User: The target is a thioredoxin family protein from Pseudomonadota.

Target sequence: MTVVPALRLMSRKACCLCEDAEIVLADFVAQERCTLEVLDVDQDVVLAARYGMDVPVLLIKQQVQLMHRIEQEDIELLLT

Starting minibinder: VSVKEIIEAFKKLPNSRAKRVLRSVIRLYRRLKRRGGGSARARRVLKFLKRVIRAMARVLMRRRR

Here is the predicted structure of the unmutated complex.
């Protein structure tokens, strides 16, 4: 019986740090250590206004956990 | 071989195998990135692998929604 955290990543197109964050997070999804939803902030005016200058932004339950440069070690610590 | 064709084949895999394949592609990407080839060809290969990984991950994310 395993419950894993649900993560949300605020992202946008043509964002190198966002792409790097998605690659890191994909590994944890494949390990079944989290679920992930990737949201394009440019598809929602509210998301763009709130997170657009800080992408990538990683949230759990609407609370910001990590932003900007998100690396594997950061996720390891977050999910421990 | 295109990203679309790879993803079509990936969708046919059972979940456990799909997860192992995705992790293998991620390991390949990281190994090639660490070698650091600054050539245009090396950058194109890395860009292609990033696209594949992101698409595969999104397939798995949809199965969990």
């Amino acid at each position: 019986m395993t419950v894993v955290p649900a993560l949300r990543l605020m992202s946008r197109k043509a964002c190198c740090l966002c792409e790097d964050a998605e690659i890191v997070l994909a590994d944890f999804v494949a390990q079944e250590r989290c679920t992930l939803e990737v949201l394009d902030v440019d598809q929602d005016v509210v998301l763009a206004a709130r997170y657009g200058m800080d992408v990538p932004v990683l949230l759990i339950k609407q609370q910001v956990q990590l932003m900007h440069r998100i690396e594997q070690e950061d996720i390891e610590l977050l999910l421990t | 071989v295109s990203v679309k064709e790879i993803i079509e084949a990936f969708k046919k895999l059972p979940n456990s195998r799909a997860k192992r394949v995705l992790r293998s592609v991620i390991r390949l990407y990281r190994r090639l990135k660490r070698r650091g080839g600054g050539s245009a060809r090396a950058r194109r290969v890395l860009k292609f692998l990033k696209r594949v990984i992101r698409a595969m991950a999104r397939v798995l994310m949809r199965r969990r929604r």

Reply: Every structure and binding effect here is a computational prediction, not a measurement.

User: In the first round, does K19E+R65F make the binder hold the target more firmly?

Reply: No, much less firmly, by prediction. Lys19, on binder helix 2, touches target Ala30 and forms a salt bridge with Glu32, which glutamate would likely repel. The binder shifts pose, putting Glu19 against target Val45. At the binder's tail, Arg65 grazes target Glu37, while phenylalanine makes no lasting contact.

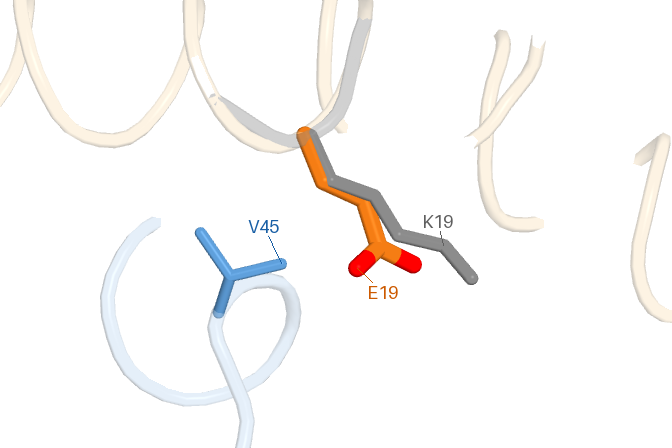
K19E near target Val45, with the old binder overlaid on the new pose (old side chain gray, new orange, target blue). Dashes in these pictures mark polar contacts in a single prediction; the discussion ignores those that don't recur across predictions.

User: Say we introduce Y29F+A57L. Gain, loss, or no real change?

Reply: A predicted gain, so this becomes the parent sequence. On binder helix 3, Ala57 reaches only target Ala26, whereas leucine also meets Glu22, Val29 and Leu36, plausibly filling a largely nonpolar patch between helix and strand. Binder Met61 adds target Glu37. Phe29, on helix 2, keeps tyrosine's contact with target Ile23. Neither substitution is tested alone.

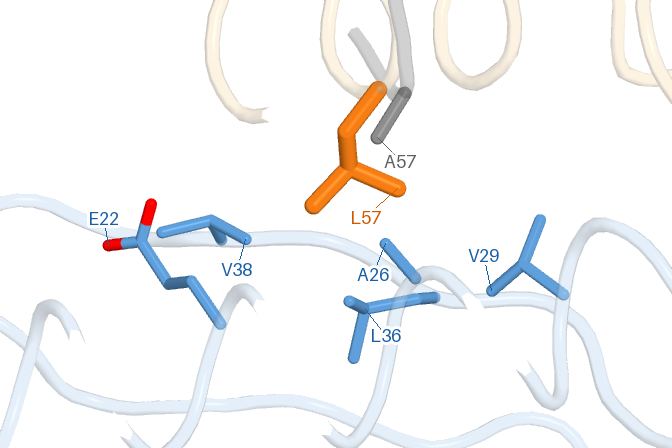
A57L with target Glu22, Ala26, Val29, Leu36 and Val38.

User: Which direction does binding move with K19W+R54Q?

Reply: Sharply downward in the model. Tryptophan touches target Val29 and Ala30 but gives up the Glu32 bridge. On helix 3, Arg54's bridges to target Glu19 and Glu22 give way to a glutamine hydrogen bond with Glu22. Removing positive charges probably suits this acidic surface poorly.

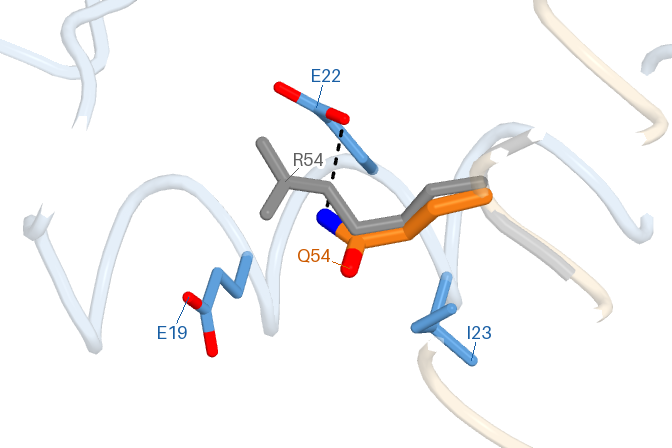
R54Q with target Glu19, Glu22 and Ile23.

User: Does R23E+I53L improve affinity?

Reply: No, predicted affinity drops steeply. Arg23, on helix 2, bridges to target Asp27, and glutamate puts a like charge there instead. That repulsion is the likelier cause, since Leu53, on helix 3, keeps isoleucine's contact with target Ile23.

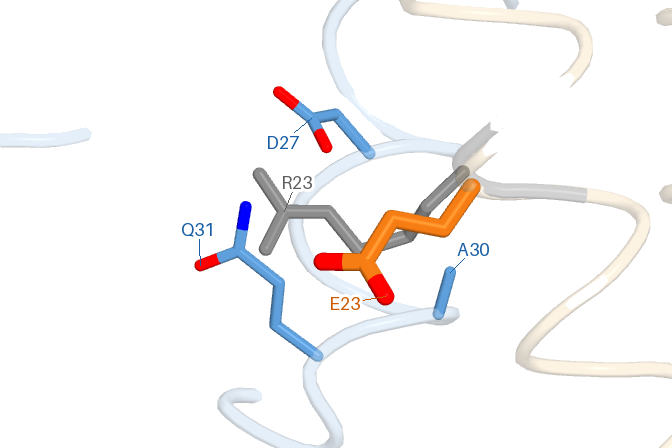
R23E with target Asp27, Ala30 and Gln31.

User: Does R30Q+L57I bind more firmly than the parent sequence?

Reply: No, it is predicted to bind far less firmly. Arg30, on helix 2, bridges to target Asp27 and hydrogen-bonds to Gln72. Glutamine lacks its charge, and isoleucine branches closer to the backbone than Leu57. The variant cannot be placed reliably, so its contacts are unknown.

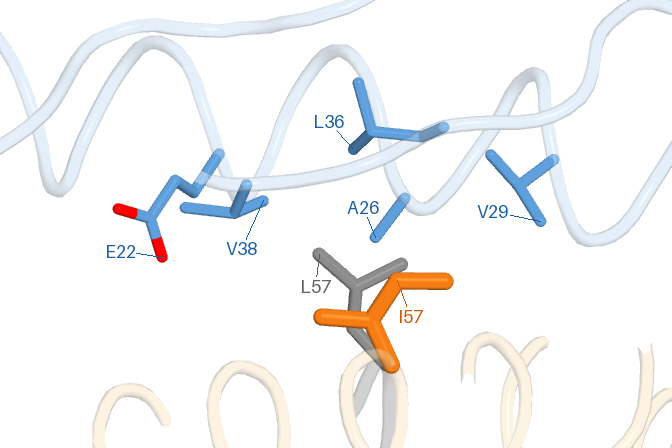
L57I with target Glu22, Ala26, Val29, Leu36 and Val38.

User: And R30F+L57I: gain or loss?

Reply: A large predicted loss, again with uncertain placement. Phenylalanine can supply neither of Arg30's polar bonds, but both rounds include L57I, so the blame cannot be divided.

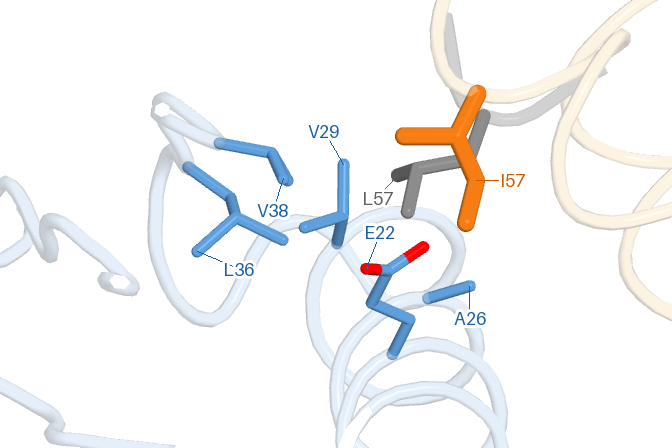
L57I amid target Glu22, Ala26, Val29, Leu36 and Val38.

User: Which way does K19V+R30Y move binding?

Reply: Downward, as modelled. Val19 retains target Ala30 but loses Glu32, and Tyr30 leans on target Ile23 instead of bonding with Asp27 and Gln72. Nonpolar contact seems a poor trade for these bridges, even with a new one between binder Lys50 and target Asp20.

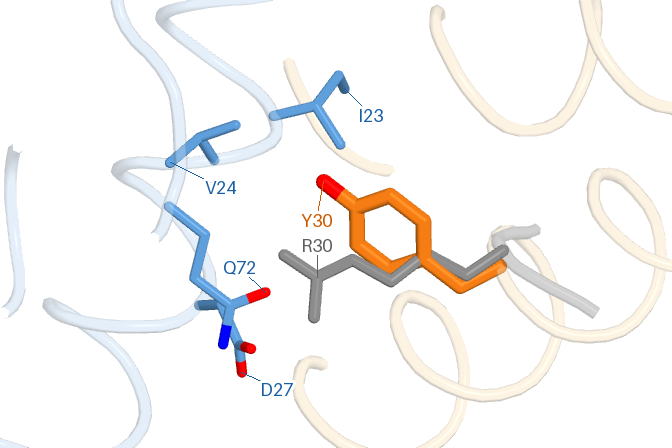
R30Y with target Ile23, Val24, Asp27 and Gln72.

User: Is affinity better with L22A+L57E?

Reply: No, computed affinity falls. Leu22, on helix 2, rests against target Ala30, which alanine hardly reaches. Glu57 keeps target Ala26 and Val29 but loses Glu22 and Leu36, and its charge probably fits badly on a nonpolar patch beside an acid.

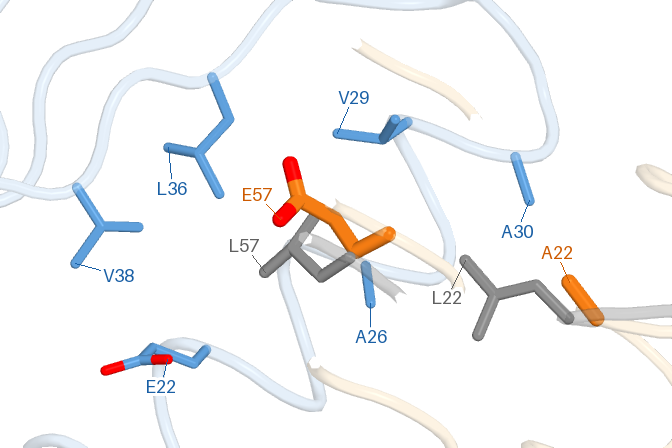
L57E and L22A with target Glu22, Ala26, Val29, Ala30, Leu36 and Val38.

User: Is the target held more firmly with R23Q+F29Y?

Reply: No, about as firmly, by prediction, so the parent sequence stays. Gln23 keeps target Ala30 but loses Gln31 and the Asp27 bridge, while Tyr29 still meets target Ile23. Binder Arg54 gains hydrogen bonds to the backbone of target Arg12 and Lys13, which may compensate. Position 23 appears to tolerate a neutral residue better than an acid.

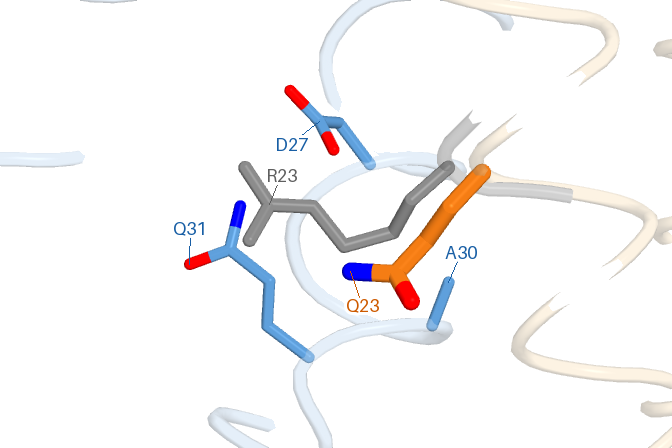
R23Q with target Asp27, Ala30 and Gln31.

User: Suppose we make F29Y+M61R. Gain, loss, or neither?

Reply: A large computed loss. Met61, on helix 3, lies along the target strand at Leu36, Glu37 and Val38, but arginine keeps only Val38. Binder Leu57 also loses target Leu36, and binder Arg58 its bridge to target Glu22. Tyr29 still touches target Ile23 and was tolerated last round, so a charge on this mostly nonpolar stretch is the likelier problem.

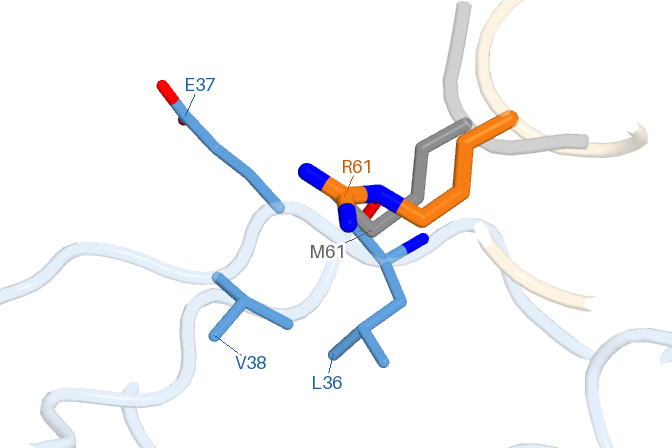
M61R with target Leu36, Glu37 and Val38.

User: Where does binding go with L22K+L57A?

Reply: Far downward in the prediction, with no dependable binding position. Lysine brings charge to the contact with target Ala30, and alanine presumably vacates most of the patch Leu57 covers.

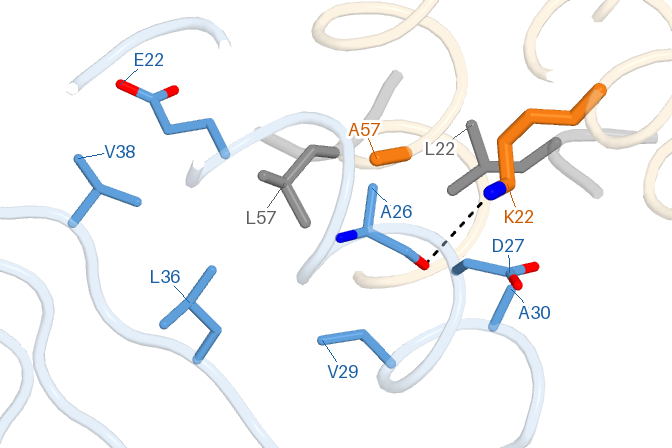
L57A and L22K with target Glu22, Ala26, Asp27, Val29, Ala30, Leu36 and Val38.

User: Does L57Y+R58Y raise affinity?

Reply: No, expected affinity plunges, and the arrangement is uncertain. Tyrosine may be too bulky for Leu57's place, and next door it cannot reproduce Arg58's bridge to target Glu22.

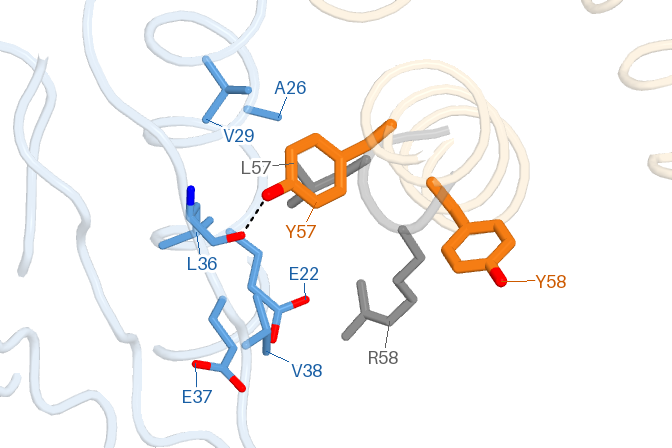
L57Y and R58Y with target Glu22, Ala26, Val29, Leu36, Glu37 and Val38.

User: Does L22Y+L57D give a firmer hold?

Reply: No, a far weaker one is predicted, without a trustworthy pose. Aspartate would bring a short, charged side chain to target Ala26 and Val29, and tyrosine might crowd target Ala30.

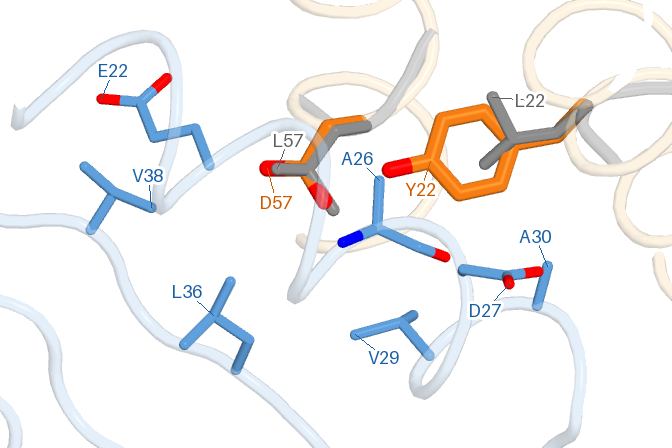
L57D and L22Y, overlaid on the earlier design's pose, with target Glu22, Ala26, Asp27, Val29, Ala30, Leu36 and Val38.

User: With K19E+L22S, is there a gain or a loss?

Reply: A large modelled loss, and placement is again unreliable. Glutamate would oppose target Glu32, while small, polar serine probably cannot cover target Ala30 as leucine does.

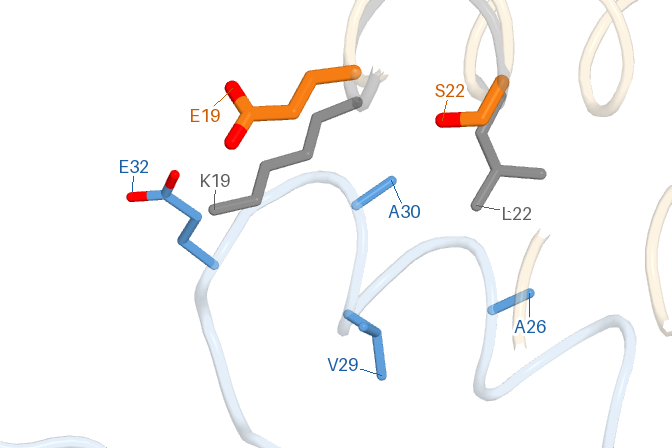
K19E and L22S with target Ala26, Val29, Ala30 and Glu32.

User: In which direction does R54K+M61A take binding?

Reply: Downward, by computation. Lys54 keeps the bridge to target Glu19 but not the one to Glu22. Ala61 only brushes target Leu36, leaving methionine's stretch of strand mostly uncovered. Either change could contribute.

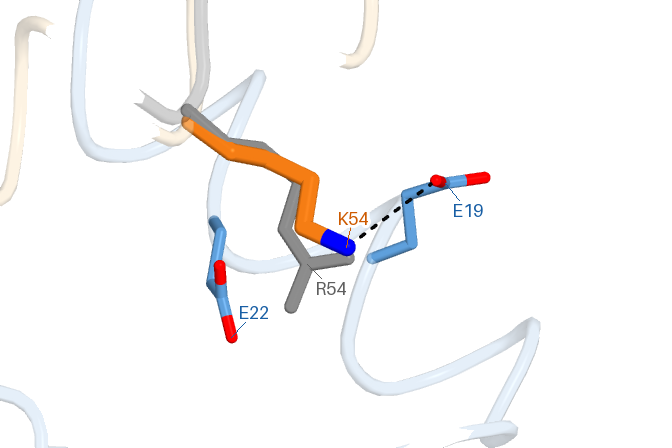
R54K with target Glu19 and Glu22.

User: Does affinity improve with L22V+R30L?

Reply: No, predicted affinity falls a long way. Val22 still touches target Ala30, but Leu30 has no stable partner. Losing Arg30's bonds to target Asp27 and Gln72 is the most apparent explanation.

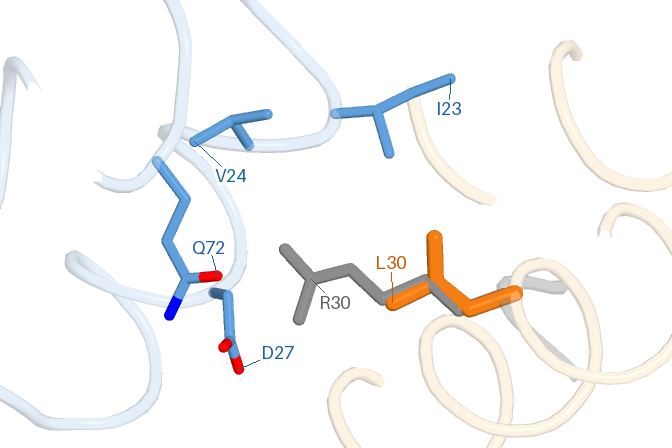
R30L with target Ile23, Val24, Asp27 and Gln72.

User: Does K19R+R54K hold the target more firmly than the parent sequence?

Reply: Yes, more firmly in the model, making this the new parent sequence. Arg19 retains lysine's contacts with target Ala30 and Glu32, bridge included. Lys54 again bridges to target Glu19 without Glu22. The contacts do not explain the gain, though arginine's broad charged group may suit Glu32. The result also suggests that M61A drove the earlier loss with R54K.

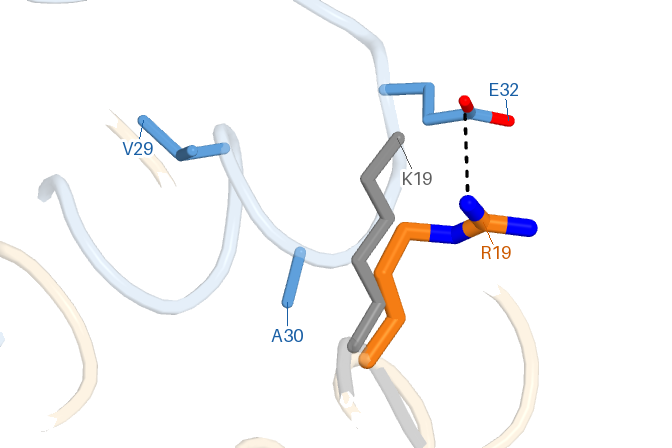
K19R with target Val29, Ala30 and Glu32.

User: Say we add K54A+L57K. Gain, loss, or no change?

Reply: A large predicted loss. Alanine removes the bridge to target Glu19, and lysine puts a charge where Leu57 meets nonpolar groups. The binder adopts another pose, in which neither residue keeps a steady hold on the target.

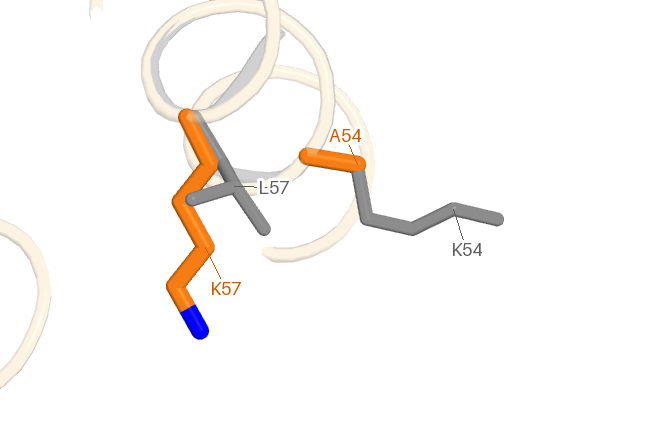
L57K and K54A, with the old binder overlaid on the new pose and no target residue close enough to draw.

User: Which way does binding move with V21A+I26V?

Reply: Downward, as predicted. Both sit on helix 2, where position 21 has no lasting target contact either way. Ile26 rests on target Ala26 and Asp27, whereas the shorter valine only skims them and Ile23. Looser packing is the probable cause, though Ala21 could affect the binder's own fold.

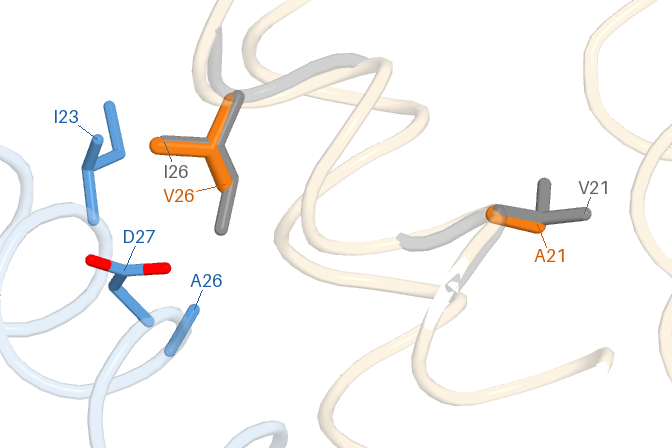
I26V and V21A with target Ile23, Ala26 and Asp27.

User: Which design is best overall, and what does this target want?

Reply: The best carries K19R+Y29F+R54K+A57L. It is predicted to bind far better than the start, with a confidently modelled interface.

Final sequence: VSVKEIIEAFKKLPNSRARRVLRSVIRLFRRLKRRGGGSARARRVLKFLKRVIKAMLRVLMRRRR

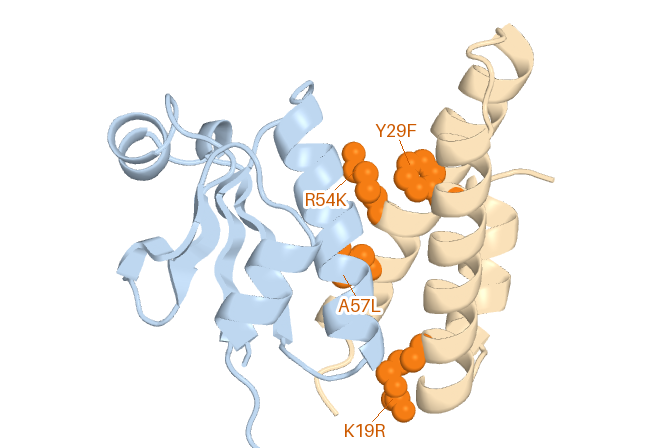
The whole final complex, target pale blue and binder pale orange, with side chains that differ from the start as orange spheres.

The predictions favor a nonpolar center on the binder: Leu57 between the target's helix and strand, Met61 along that strand, Leu22 on target Ala30, Ile26 on target Ala26, and Phe29 and Ile53 on target Ile23. Tyrosine also appears acceptable at 29.

Around that center they favor positive side chains facing the target's acids: Arg19 for Glu32, Arg30 for Asp27 and nearby Gln72, Lys50 and Lys54 for Glu19, and Arg58 for Glu22. Arg23 also pairs with Asp27, but seems replaceable by glutamine.

They disfavor acids at binder positions 19 and 23, uncharged residues at 19, 30 and 54, smaller side chains at 22, 26 and 61, charge at 22, 57 or 61, and every tested replacement for Leu57. Because substitutions come in pairs, these single-position preferences remain inferences.